# Nanobody mutants against the Leptospira plasmid maintenance system killer protein

Target, the plasmid maintenance system killer protein from Leptospira: MIVQFRDKRDKLIYEGGSDKRFQPGVCRKITEKLREIDAAHEIDDLKFPPSNKLHPLQNNRIGQHAIWVNGPIRICFRWNDGNVIIEFIGDYH

Starting nanobody (numbered sequentially, not by an antibody scheme): QVQLVESGGGLVQAGGSLRLSCAASGSTSSIVSMGWYRQAPGKQRELVAAISNDGTITYADSVKGRFTISRGNAKNTVYLQMNSLSVEDTAVYYCAAKALINSLSSGFRIAKIYWGQGTQVTVSS

All structures and outcomes here are computed rather than measured, with each edit's effect inferred from a model's assessment of the interface.

## 1. M34Y+A50W

With the starting nanobody as the reference, what happens when aromatic residues enter CDR1 and CDR2 together?

Result: The modelled interaction gets much weaker, and the reference stays. Binder A50 rests against target F48 and P50, while binder M34 only grazes F48. The mutant cannot be placed reliably. Tryptophan may be too bulky here, but this pair does not separate the edits' effects.

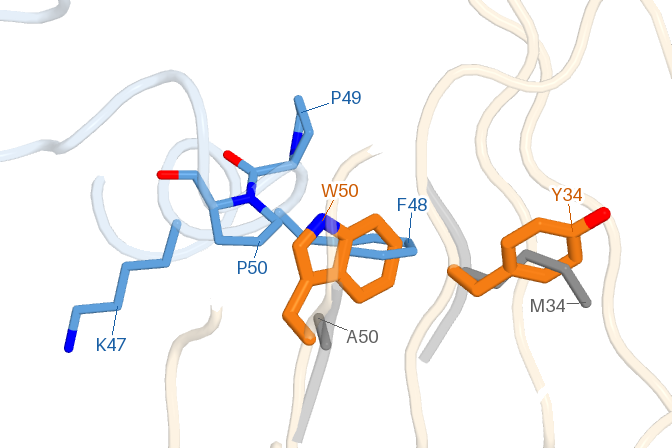
M34Y+A50W overlaid on the reference pose, with old side chains gray, new ones orange, and target K47, F48, P49 and P50 blue. Only one of the repeated predictions is pictured each time, with dashes for its possible hydrogen bonds; the description keeps to bonds found in a majority of the models.

## 2. A96L+F108Q

How does CDR3 respond to enlarging an alanine and making an aromatic position polar?

Result: The pair is expected to reduce affinity. Binder A96 contacts target F48, and binder F108 lies against target G16, T31 and R35. The mutant's pose is uncertain, so crowding by leucine, loss of the ring, or both could be responsible.

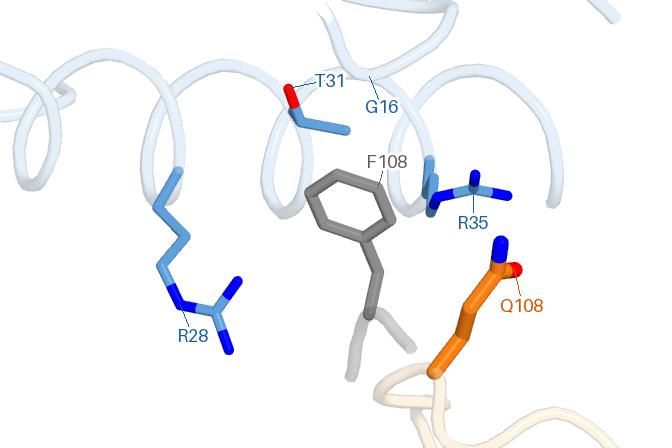
F108Q overlaid on the reference pose, near target G16, R28, T31 and R35.

## 3. S52N

Can asparagine stand in for this CDR2 serine?

Result: S52N is predicted to destabilize the complex severely. Binder S52 hydrogen-bonds with target S51, including its backbone. No dependable pose emerges for asparagine, which is also polar but probably too long to reproduce that geometry.

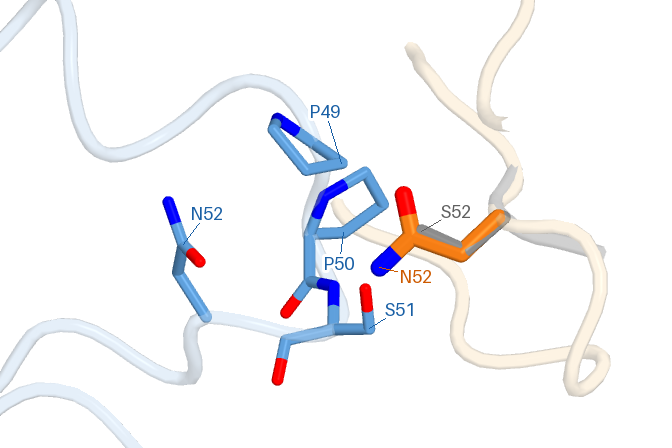
S52N overlaid on the reference pose, beside target P49, P50, S51 and N52.

## 4. T56L

What does leucine do in place of threonine at CDR2 position 56?

Result: The modelled interaction gets weaker. Binder T56 sits against target P50 and S51. Leucine adds bulk and removes a hydroxyl, and either could matter, though its own contacts remain uncertain.

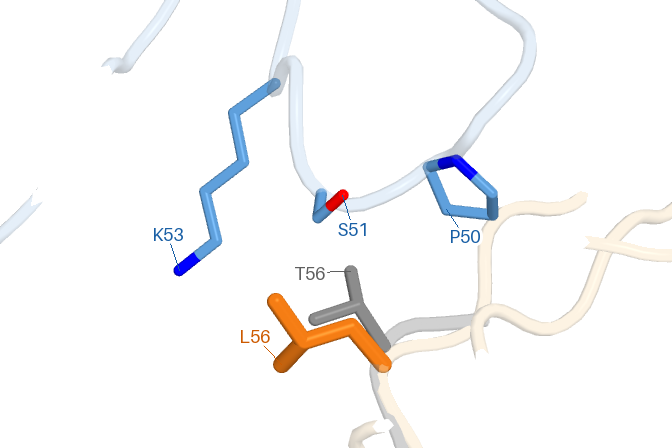
T56L with target P50, S51 and K53.

## 5. A50M

How does a flexible methionine fare at CDR2 position 50?

Result: A large drop in affinity is expected. Binder A50 meets target F48 and P50 with just a methyl group, and the mutant has no reliable placement. The space against these rings seems too shallow even for a side chain that can bend.

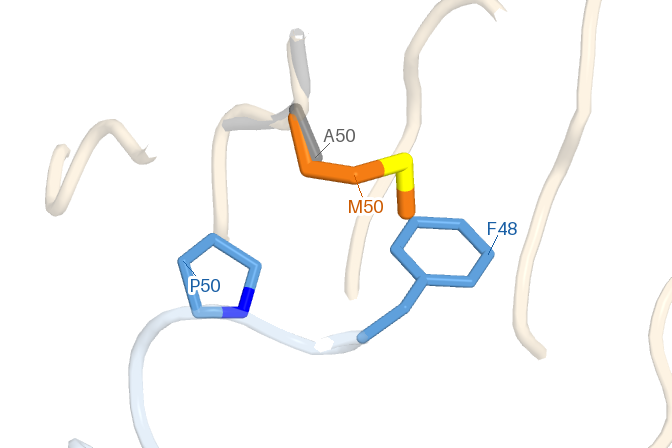
A50M overlaid on the reference pose, against target F48 and P50.

## 6. A97R

What follows from putting arginine at the base of CDR3?

Result: The edit is predicted to destabilize the complex greatly. Binder A97 only brushes target F48, and the mutant's pose is unresolved, so contacts do not explain the loss. A long side chain might disturb the nanobody's own packing.

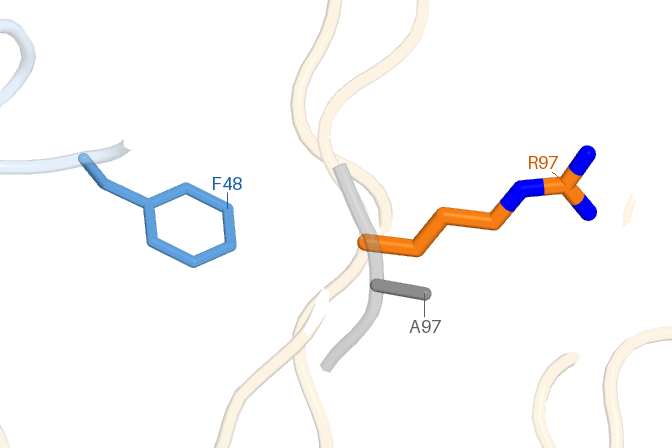
A97R with target F48.

## 7. T56V

What if CDR2 position 56 takes valine, which has nearly threonine's shape?

Result: The modelled interaction becomes far weaker. Binder T56 contacts target P50 and S51, whereas valine cannot be confidently positioned. Since leucine also loses ground, the hydroxyl probably matters beside this partly polar patch. The contacts do not show why valine fares worse.

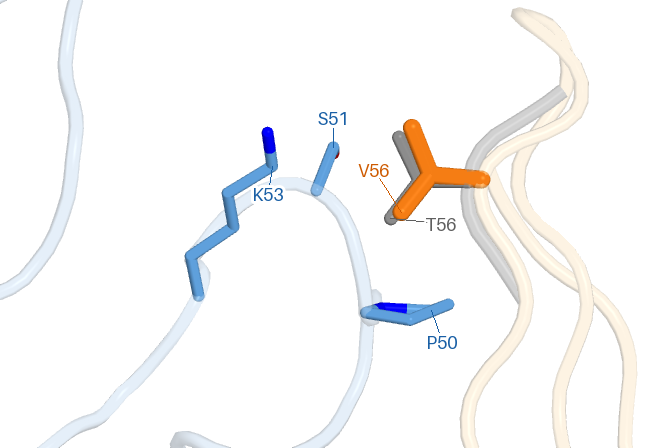
T56V with target P50, S51 and K53.

## 8. S33T

What is the effect of adding a methyl group to this CDR1 serine?

Result: S33T is expected to reduce affinity sharply. Binder S33 lies against target F48 and P49. The mutant yields no trustworthy pose, perhaps because a branched side chain crowds those rings.

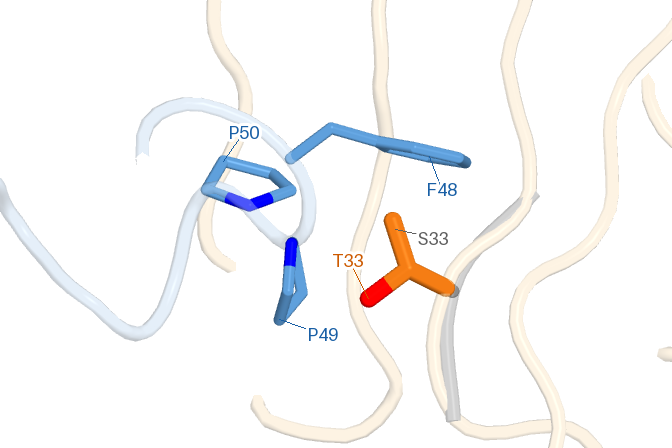
S33T overlaid on the reference pose, near target F48, P49 and P50.

## 9. A97M

How does CDR3 position 97 respond to a long, uncharged side chain?

Result: The predicted complex is much less stable. Binder A97 has only marginal contact with target F48, and methionine's placement is uncertain. With arginine also disfavored, size is a likelier cause than charge.

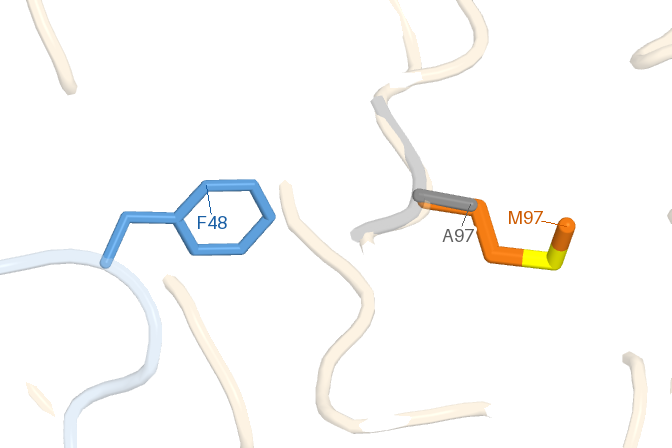
A97M overlaid on the reference pose, near target F48.

## 10. S33A

What is the effect of removing the hydroxyl at CDR1 position 33?

Result: The modelled interaction gets much stronger, and this mutant becomes the reference. Alanine keeps serine's contacts with target F48 and P49, while binder F108 gains contact with target R28. A small nonpolar group plausibly suits these rings, avoiding both threonine's bulk and the cost of burying a hydroxyl.

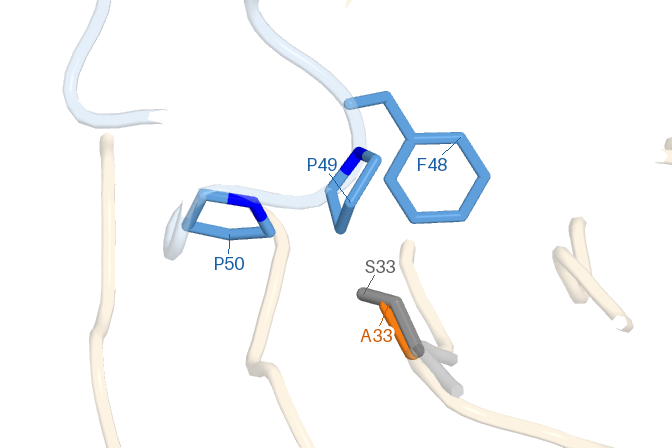
S33A with target F48, P49 and P50.

## 11. S52L

What happens when CDR2 position 52 becomes hydrophobic?

Result: Predicted affinity falls steeply, so the S33A reference stands. A leucine side chain cannot make the hydrogen bonds that binder S52 forms with target S51, and the mutant finds no convincing pose. Together with S52N, this suggests a need for a short, polar side chain.

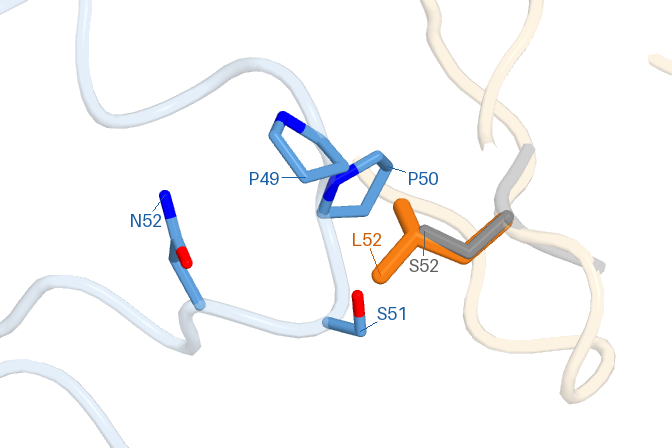
S52L overlaid on the reference pose, beside target P49, P50, S51 and N52.

## 12. T58L

What does leucine do in place of threonine at CDR2 position 58?

Result: T58L is expected to enhance affinity and joins S33A in the reference. Threonine contacts target P50; leucine keeps that contact and also reaches target K47, probably along its hydrocarbon stem. Binder F108 loses its contact with target R28.

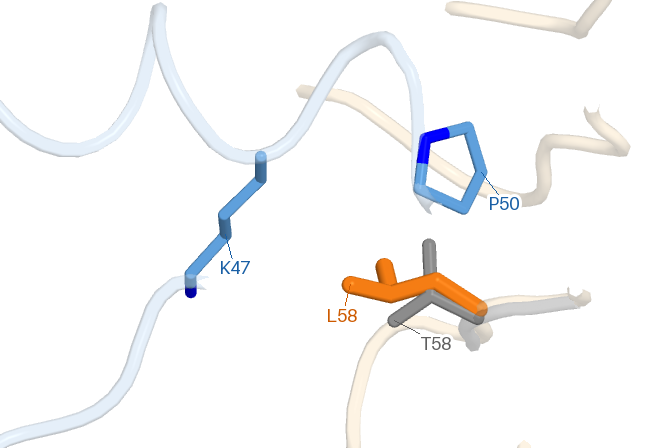
T58L with target K47 and P50.

## 13. G35A

How does the complex respond when this CDR1 glycine acquires a methyl group?

Result: The edit is predicted to destabilize the complex and is not kept. Glycine hardly meets target F48, whereas alanine presses against it. Binder S52 gains contact with target P50, but binder L47 loses target K47 and binder L58 loses target P50. The methyl may nudge the target loop away from a better fit.

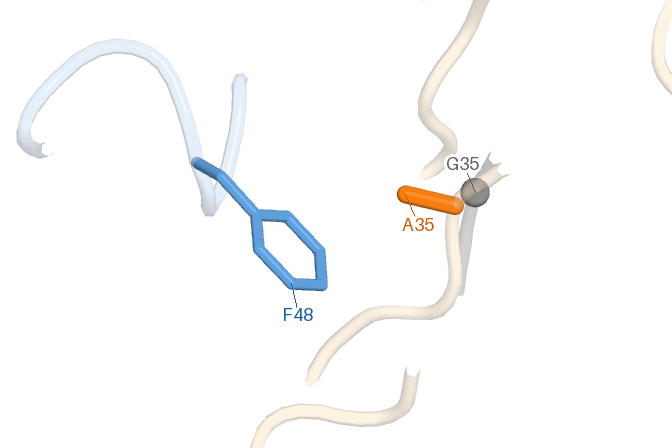
G35A with target F48.

## 14. R109K

Does it matter which positive residue occupies CDR3 position 109?

Result: Predicted affinity is about the same, and the reference keeps arginine. Binder R109 lies against target E32 and forms a salt bridge with it, while lysine scarcely reaches it. Binder F108 regains target R28, which may compensate, or the bridge may contribute little.

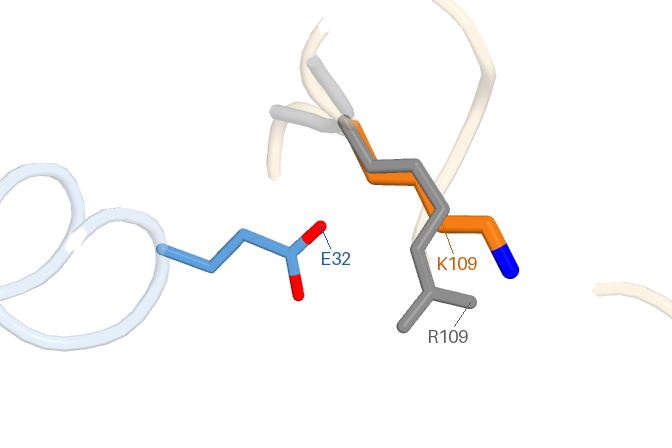
R109K with target E32.

## 15. A33W

How does a large aromatic residue fare at CDR1 position 33?

Result: The modelled interaction weakens greatly. Binder A33 fits against target F48 and P49, but the tryptophan mutant cannot be placed with confidence. Being hydrophobic is apparently not enough here, as the residue also needs to be small.

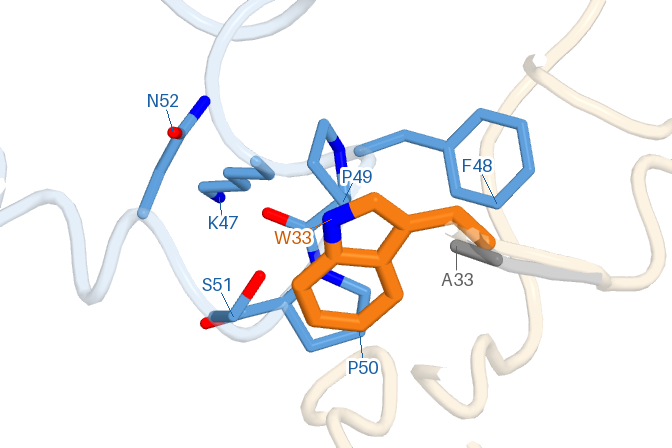
A33W overlaid on the reference pose, with target residues K47 through N52.

## 16. K98I

What follows from exchanging this CDR3 lysine for isoleucine?

Result: The predicted stability is essentially unchanged, and lysine stays. Binder K98 forms a salt bridge with target E36 and a hydrogen bond to the backbone of target F48. Isoleucine loses both but still contacts target F48 and P49, while binder F108 picks up target R28. Nonpolar packing may offset the lost polar bonds.

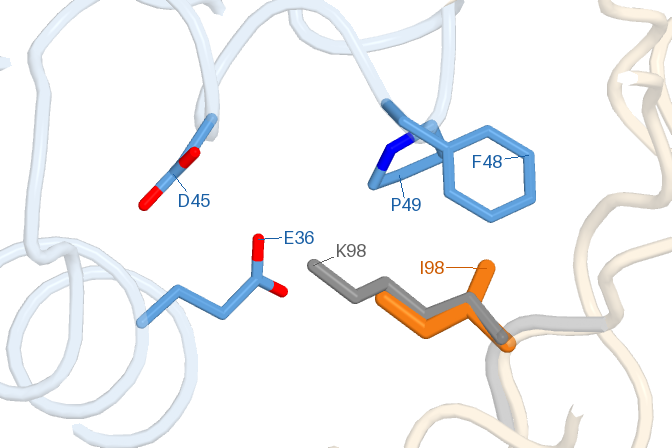
K98I with target E36, D45, F48 and P49.

## 17. S103D+A111Y

What happens when CDR3 receives an aspartate and a tyrosine together?

Result: The pair is predicted to stabilize the complex and enters the reference. Binder position 103 has no persistent target contact before or after. Binder A111 has none either, but Y111 lies along target E32, K33 and E36 and hydrogen-bonds to K33. Binder L100 also gains target E32, and binder F108 gains target E15. A ring with a hydroxyl could suit this charged helix, but neither edit is tested alone, so the gain belongs to the pair.

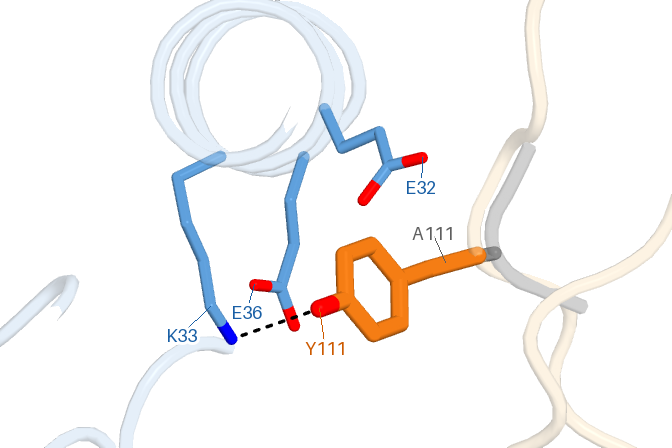
A111Y with target E32, K33 and E36.

## What this target wants from a binder

The best design, S33A+T58L+S103D+A111Y, has a much stronger modelled interaction than the start: QVQLVESGGGLVQAGGSLRLSCAASGSTSSIVAMGWYRQAPGKQRELVAAISNDGTILYADSVKGRFTISRGNAKNTVYLQMNSLSVEDTAVYYCAAKALINDLSSGFRIYKIYWGQGTQVTVSS

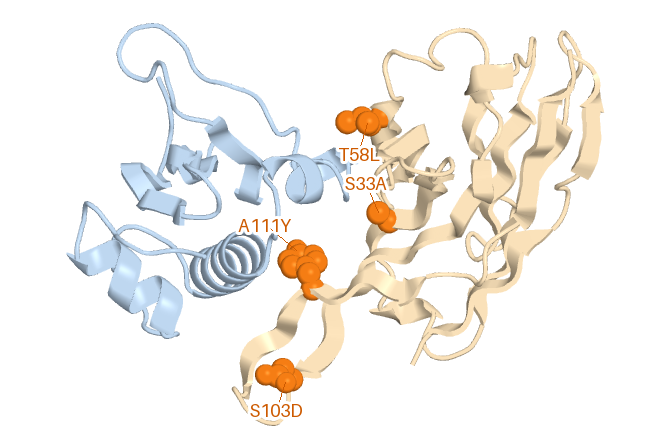
The final complex, with the target pale blue, the binder pale orange, and side chains that differ from the start as orange spheres.

The predictions favor a close fit around the target loop at F48 and P49 and the adjoining P50. On the binder, that means alanine at 33 and 50 and glycine at 35, with Y37, A96 and I113 also meeting target F48. Nearby, they favor hydroxyl-bearing S52 and T56 on the binder against target S51, and leucine at binder position 58 against target K47 and P50.

Along the target's helical surface, the favored design carries aromatic F108 and Y111, each tested only alongside another edit, supported by binder L100 and R109. The salt bridges of binder K98 and R109 appear individually dispensable.

The predictions argue against enlarging binder positions 33, 35, 50 or 97, lengthening S52, and making 52 or 56 hydrophobic.